Researcher: The target is a bacterial Smr domain-containing protein: MRRNEHQSKRIKVQDEIRLRQLTVDEALFRLEQYLHDAFMAGLIQVIVIHGKGTGTLRRAIQKVLAEHPLVKSFRLGEYGEGGAGVTIVQLADK

The starting nanobody, numbered sequentially, is: QVQLVETGGGLVQPGGSLRLSCTASGFSISYYMMTWYRQAPGKQRELVAVIAAVTRITNYTDSVRGRFTISRDNTKNMVYLQMNSLKPEDTAVYYCNVYGGDSWGQGTQVTVSS

Folding the sequences together gives this model.
Amino acid sequence: MRRNEHQSKRIKVQDEIRLRQLTVDEALFRLEQYLHDAFMAGLIQVIVIHGKGTGTLRRAIQKVLAEHPLVKSFRLGEYGEGGAGVTIVQLADK
Amino acid sequence: QVQLVETGGGLVQPGGSLRLSCTASGFSISYYMMTWYRQAPGKQRELVAVIAAVTRITNYTDSVRGRFTISRDNTKNMVYLQMNSLKPEDTAVYYCNVYGGDSWGQGTQVTVSS
């Protein structure tokens, strides 16, 4: 399984990112860095974990996702997916 | 054809300023986080500054924080690096790129010496 060593289960790029305990600006910077890395790695769908909290971080993240050219669509998680504490993101095709 | 062309380098005395420009062609920078790197003789290329695509949030290596400012103009497909309070340690060839990209221009030489 030599091919799996370079491609082994997202060793360098995970299909989820946790954004917490950061200033909003720091979280948004990490979000954009992650979206770039995930897109370049060929991921189709990723999960952004932001928490429920007051909703401030969630709204900031979703505003960026709405404007980001690498994002095709996004929605809040459903029950069993993390609910309002996560946003599910579909990345743009190539 | 993807190209990145860096300009604005030169010889300057310590404490001086330079403004570097990067013109991208063959792709739109609006999709990408953009970077400046530099490489001094005998050293590895190092990241200097990063600017995000949407939020325009910036980050810098510690040695230039407060002295350098990265900016971008997506409509002109250009990235800039304003370098103030230059020090001899800033002497290097400066390159712009897409974050994580492997397509490099010729770079622009910055030399800071008395």

All structures and binding effects here are computed, not measured.

What does p.Tyr32His/p.Ala53Arg do to the nanobody?

Modeller: Predicted affinity falls sharply. In the starting design, Tyr32 in CDR1 rests against the target's His36, and the Ala53 backbone in CDR2 hydrogen-bonds to the target's Glu32. The mutant has no reliable pose, so neither substitution can be singled out.

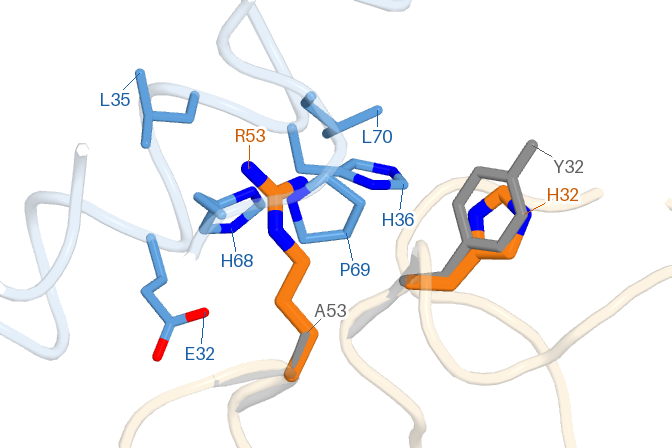
p.Tyr32His/p.Ala53Arg laid onto the earlier pose near target Glu32, His36 and Pro69, with old side chains gray, new ones orange and target residues blue. Only one of the repeated predictions is pictured each time, with dashes for its possible hydrogen bonds; the text goes by what most predictions agree on, which may be fewer bonds.

Researcher: What about p.Val50Ala/p.Ile57Leu, both in CDR2?

Modeller: This mutant is a better predicted binder and becomes the baseline. Ala50 only grazes the target's Phe29, where valine packed, but Leu57 keeps isoleucine's contacts with target Asp25 and Phe29 and adds Leu28. Leucine's shape may suit this largely hydrophobic helix face, though either substitution could be responsible.

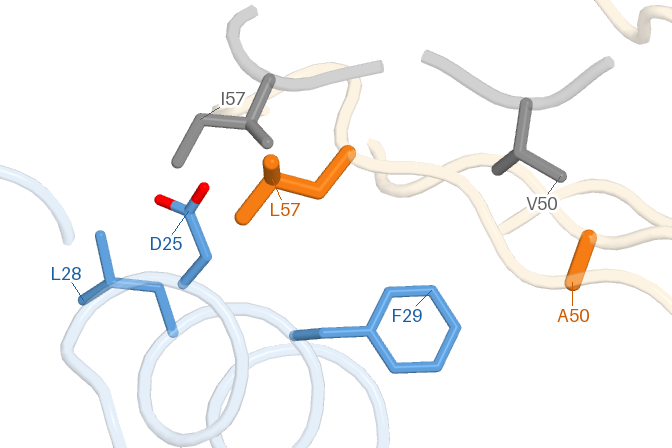
p.Val50Ala/p.Ile57Leu beside target Asp25, Leu28 and Phe29.

Researcher: And p.Val98Ala/p.Tyr99Ile in CDR3?

Modeller: The pair is expected to hurt. Ile99 retains tyrosine's packing on the target's Gln33 and His36 and its backbone bond to His36, but loses the Gln33 hydrogen bond and the Asp37 contact. Position 98 loses a marginal touch on His36. The missing hydroxyl may matter, but its effect isn't isolated.

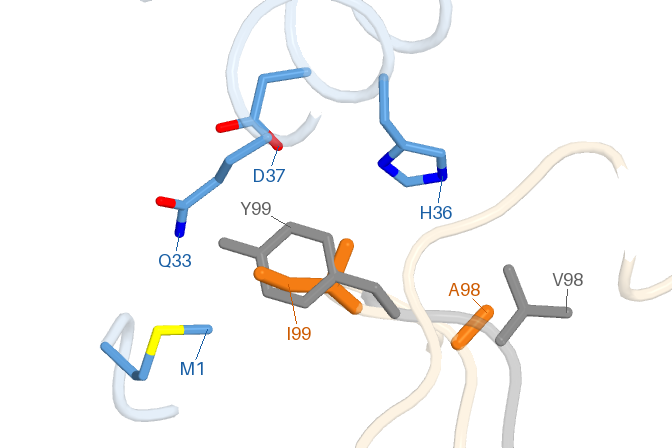
p.Val98Ala/p.Tyr99Ile with target Gln33, His36 and Asp37.

Researcher: How does p.Tyr32Thr fare?

Modeller: It is predicted to bind worse. Threonine seems too short to replace the ring against the target's His36. The nanobody's Val54 and Leu57 also lose target Val64 and Phe29, respectively, and a new hydrogen bond from its Tyr99 to target Asp37 doesn't compensate.

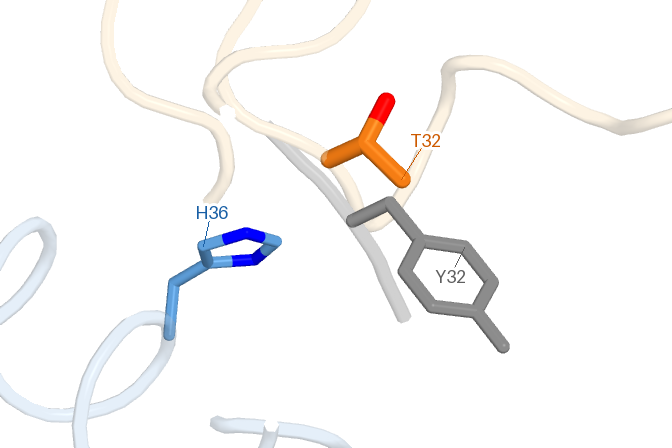
p.Tyr32Thr next to target His36.

Researcher: What happens with p.Ala52His in CDR2?

Modeller: It is predicted to weaken binding greatly. Ala52 sits against the target's Glu32, and with histidine no dependable pose emerges. A bulky, polar ring probably cannot fit so close to the helix.

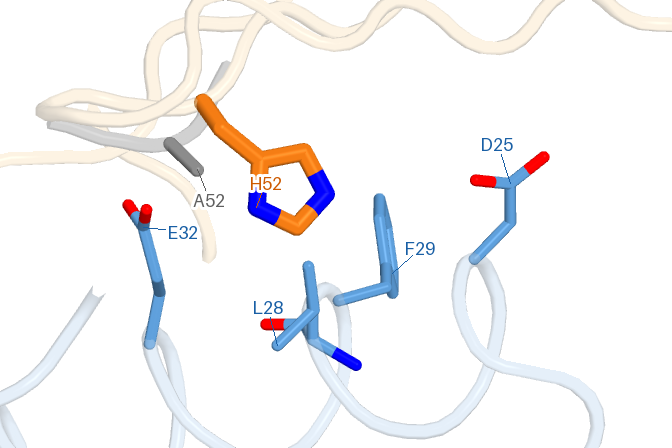
p.Ala52His near target Leu28, Phe29 and Glu32.

Researcher: And p.Thr55Ala, further along that loop?

Modeller: Predicted affinity drops steeply. Thr55 hydrogen-bonds to the target's Glu32 through both backbone and side chain, and packs against Leu28, Glu32 and Val64. Alanine keeps only the backbone bond and the Leu28 contact, which suggests that the hydroxyl's bond to the carboxylate is important.

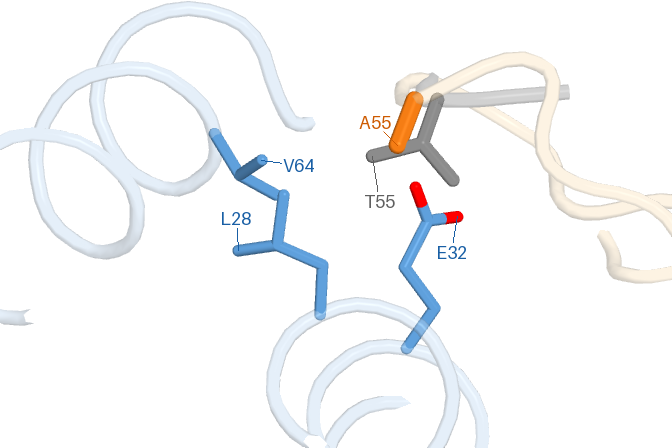
p.Thr55Ala among target Leu28, Glu32 and Val64.

Researcher: What does p.Leu57His/p.Gly100Glu give?

Modeller: A far poorer predicted binder, with no trustworthy pose. In the baseline, Leu57 covers the target's Asp25, Leu28 and Phe29, while Gly100 in CDR3 just brushes the target's His36. Histidine may be too polar for leucine's patch, but the added glutamate could also interfere.

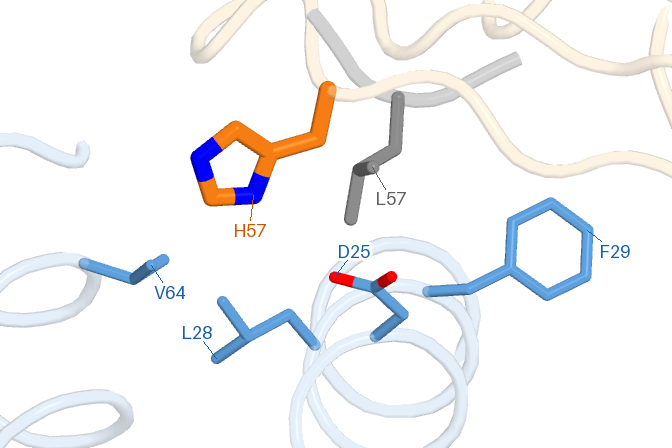
The p.Leu57His substitution with target Asp25, Leu28, Phe29 and Val64.

Researcher: How about p.Ala52Asn/p.Val54Asn?

Modeller: This is expected to hurt badly, and the pose becomes uncertain. Ala52 touches the target's Glu32. Val54 bonds to that glutamate through its backbone and nestles among target Glu32, Val64, Glu67 and His68. Burying polar amides at either spot may be costly.

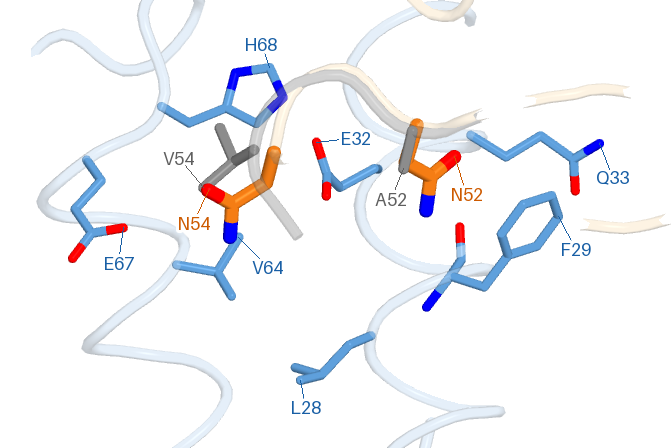
p.Ala52Asn/p.Val54Asn laid onto the earlier pose near target Glu32, Val64, Glu67 and His68.

Researcher: And p.Tyr31Asn/p.Leu57His?

Modeller: The mutant is predicted to bind much worse, and cannot be placed reliably. It replaces Tyr31 in CDR1, which lies on the target's loop residues Pro69 and Leu70, as well as Leu57 on the helix. Both mutants carrying His57 fare poorly, which casts suspicion on it, though it never appears alone.

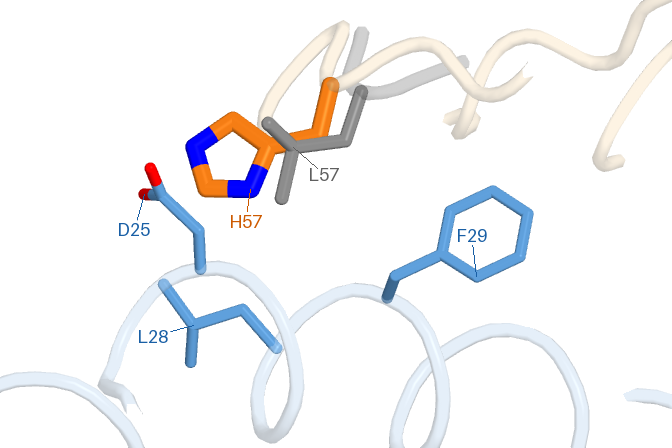
The p.Leu57His substitution beside target Asp25, Leu28 and Phe29.

Researcher: What about p.Thr55Asn?

Modeller: Predicted affinity falls a long way, leaving no credible pose. Asparagine can donate hydrogen bonds too, but its longer, flat amide probably cannot reproduce threonine's fit against the target's Glu32 and Leu28. Polarity alone seems insufficient here.

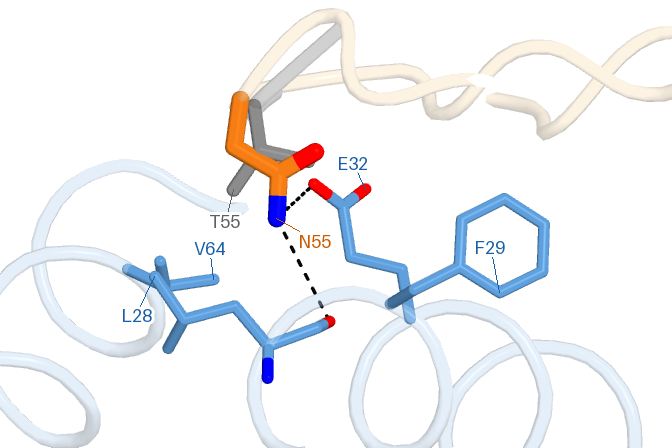
p.Thr55Asn near target Leu28, Glu32 and Val64.

Researcher: What comes of p.Met33Tyr/p.Ala52Asn?

Modeller: Together they are predicted to weaken binding severely, with no settled pose. Met33 in CDR1 lies across the target's Phe29, Glu32 and Gln33, and Ala52 also meets Glu32. A rigid ring might crowd that spot, but Asn52 recurs from another poor mutant, so the cause is unresolved.

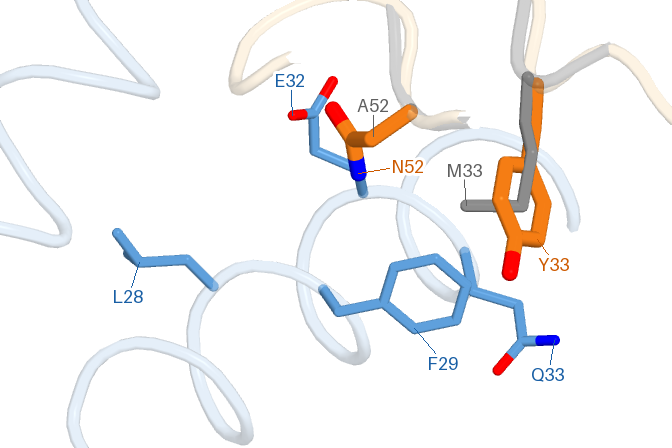
p.Met33Tyr/p.Ala52Asn laid onto the earlier pose by target Phe29, Glu32 and Gln33.

Researcher: And p.Ala52Val?

Modeller: Predicted affinity rises, making this the new baseline. Valine keeps alanine's contact with the target's Glu32 and also reaches Phe29. A compact hydrophobic branch seems to fill the space beside that ring, outweighing the contacts lost between nanobody Met33 and target Glu32, and between nanobody Thr55 and target Val64.

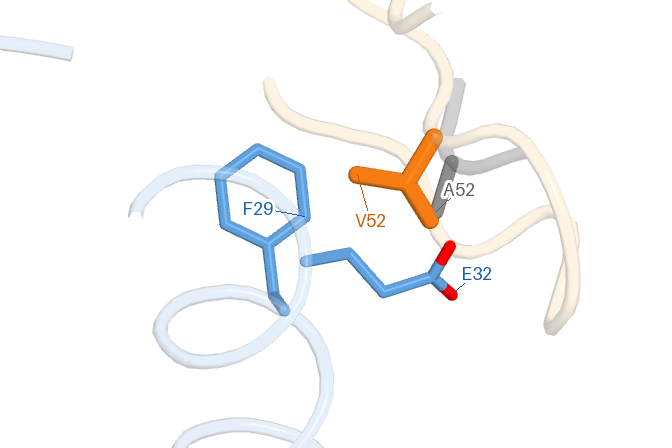
p.Ala52Val with target Phe29 and Glu32.

Researcher: What does p.Thr55Ser/p.Tyr99Phe do?

Modeller: It makes a poorer predicted binder. Ser55 keeps both hydrogen bonds to the target's Glu32 but, lacking threonine's methyl, loses Leu28. Phe99 still meets target Gln33 and His36, but gives up the Gln33 hydrogen bond and the Asp37 contact. Either loss could outweigh the new packing of nanobody Met33 on His36.

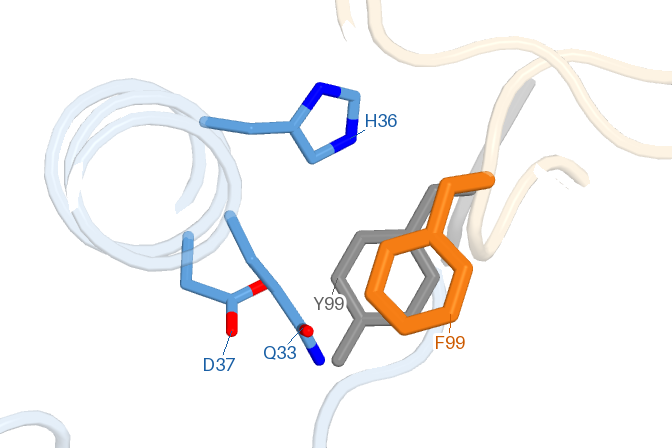
The p.Tyr99Phe substitution by target Gln33, His36 and Asp37.

Researcher: How does p.Val52Gln compare?

Modeller: It is expected to hurt considerably. Valine's fit against the target's Phe29 and Glu32 gives way to an uncertain pose. As with histidine, the side chain is probably too large and polar for this site.

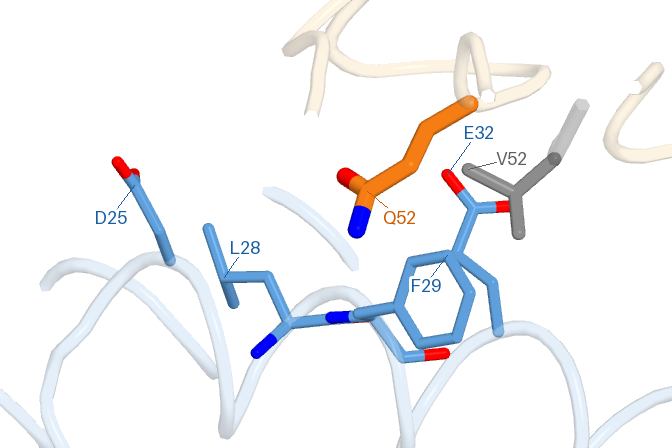
p.Val52Gln near target Leu28, Phe29 and Glu32.

Researcher: And p.Val52Gly?

Modeller: That mutant is predicted to bind far worse. Glycine loses the target's Phe29 and scarcely reaches Glu32, and the pose shifts. Nanobody Thr55 gains packing on target Glu32 and Val64, but Tyr31 loses target Leu70, Val54 its packing on Glu32, and Tyr99 its hydrogen bond to target Gln33. Position 52 apparently needs some bulk to seat the loop.

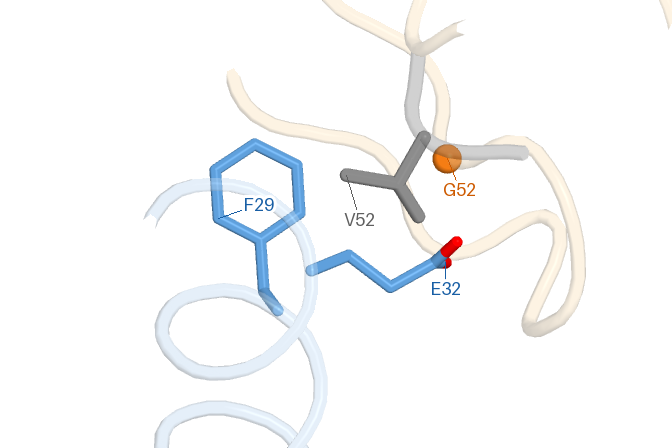
p.Val52Gly beside target Phe29 and Glu32.

Researcher: What about p.Tyr31Pro in CDR1?

Modeller: It is predicted to strengthen binding and is carried forward. Proline touches the target's Pro69 and Leu70 just as tyrosine did, so those contacts don't explain the gain. Nearby, the nanobody's Met33 gains packing and a backbone hydrogen bond with target His36, perhaps because proline holds the loop in a favorable shape.

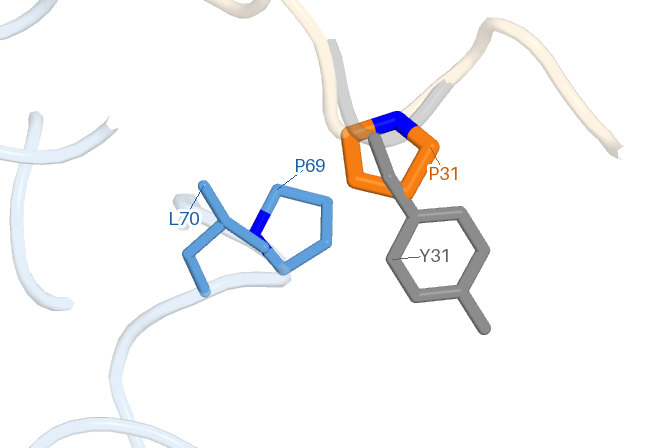
p.Tyr31Pro against target Pro69 and Leu70.

Researcher: Which design is best overall?

Modeller: The one carrying p.Tyr31Pro/p.Val50Ala/p.Ala52Val/p.Ile57Leu, a far better predicted binder than the start, with a confidently modelled interface: QVQLVETGGGLVQPGGSLRLSCTASGFSISPYMMTWYRQAPGKQRELVAAIVAVTRLTNYTDSVRGRFTISRDNTKNMVYLQMNSLKPEDTAVYYCNVYGGDSWGQGTQVTVSS

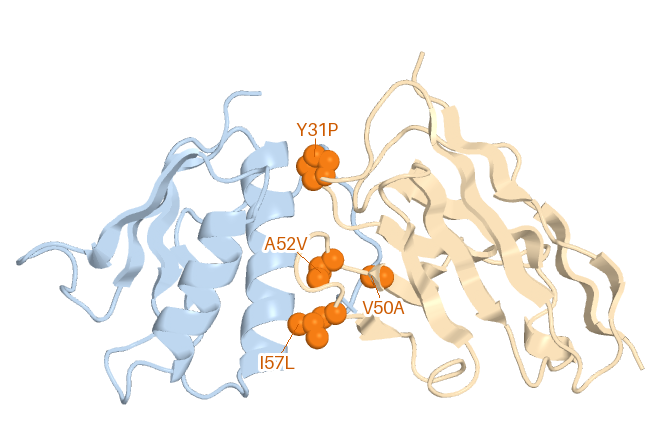
The whole final complex, with the target pale blue, the nanobody pale orange and side chains that differ from the start as orange spheres.

Researcher: What does this target want from a binder?

Modeller: The predictions favor a close fit along the target helix from Asp25 to Asp37. Its Glu32 takes backbone hydrogen bonds from nanobody Ala53, Val54 and Thr55, plus one from the threonine hydroxyl. Its Phe29 suits nonpolar partners, notably the nanobody's Val52, Leu57 and Met33. Its Gln33, His36 and Asp37 suit Tyr99, which both packs and hydrogen-bonds, with the nanobody's Tyr32 ring also on His36. At the edge, nanobody Pro31 meets target Pro69 and Leu70, and Val54 meets target Val64, Glu67 and His68.

In the nanobody, the predictions argue against glycine or large polar residues at 52, alanine or asparagine at 55, and threonine at 32. They also disfavor histidine at 57 and replacing Tyr99, though less certainly, since those substitutions only appear alongside others.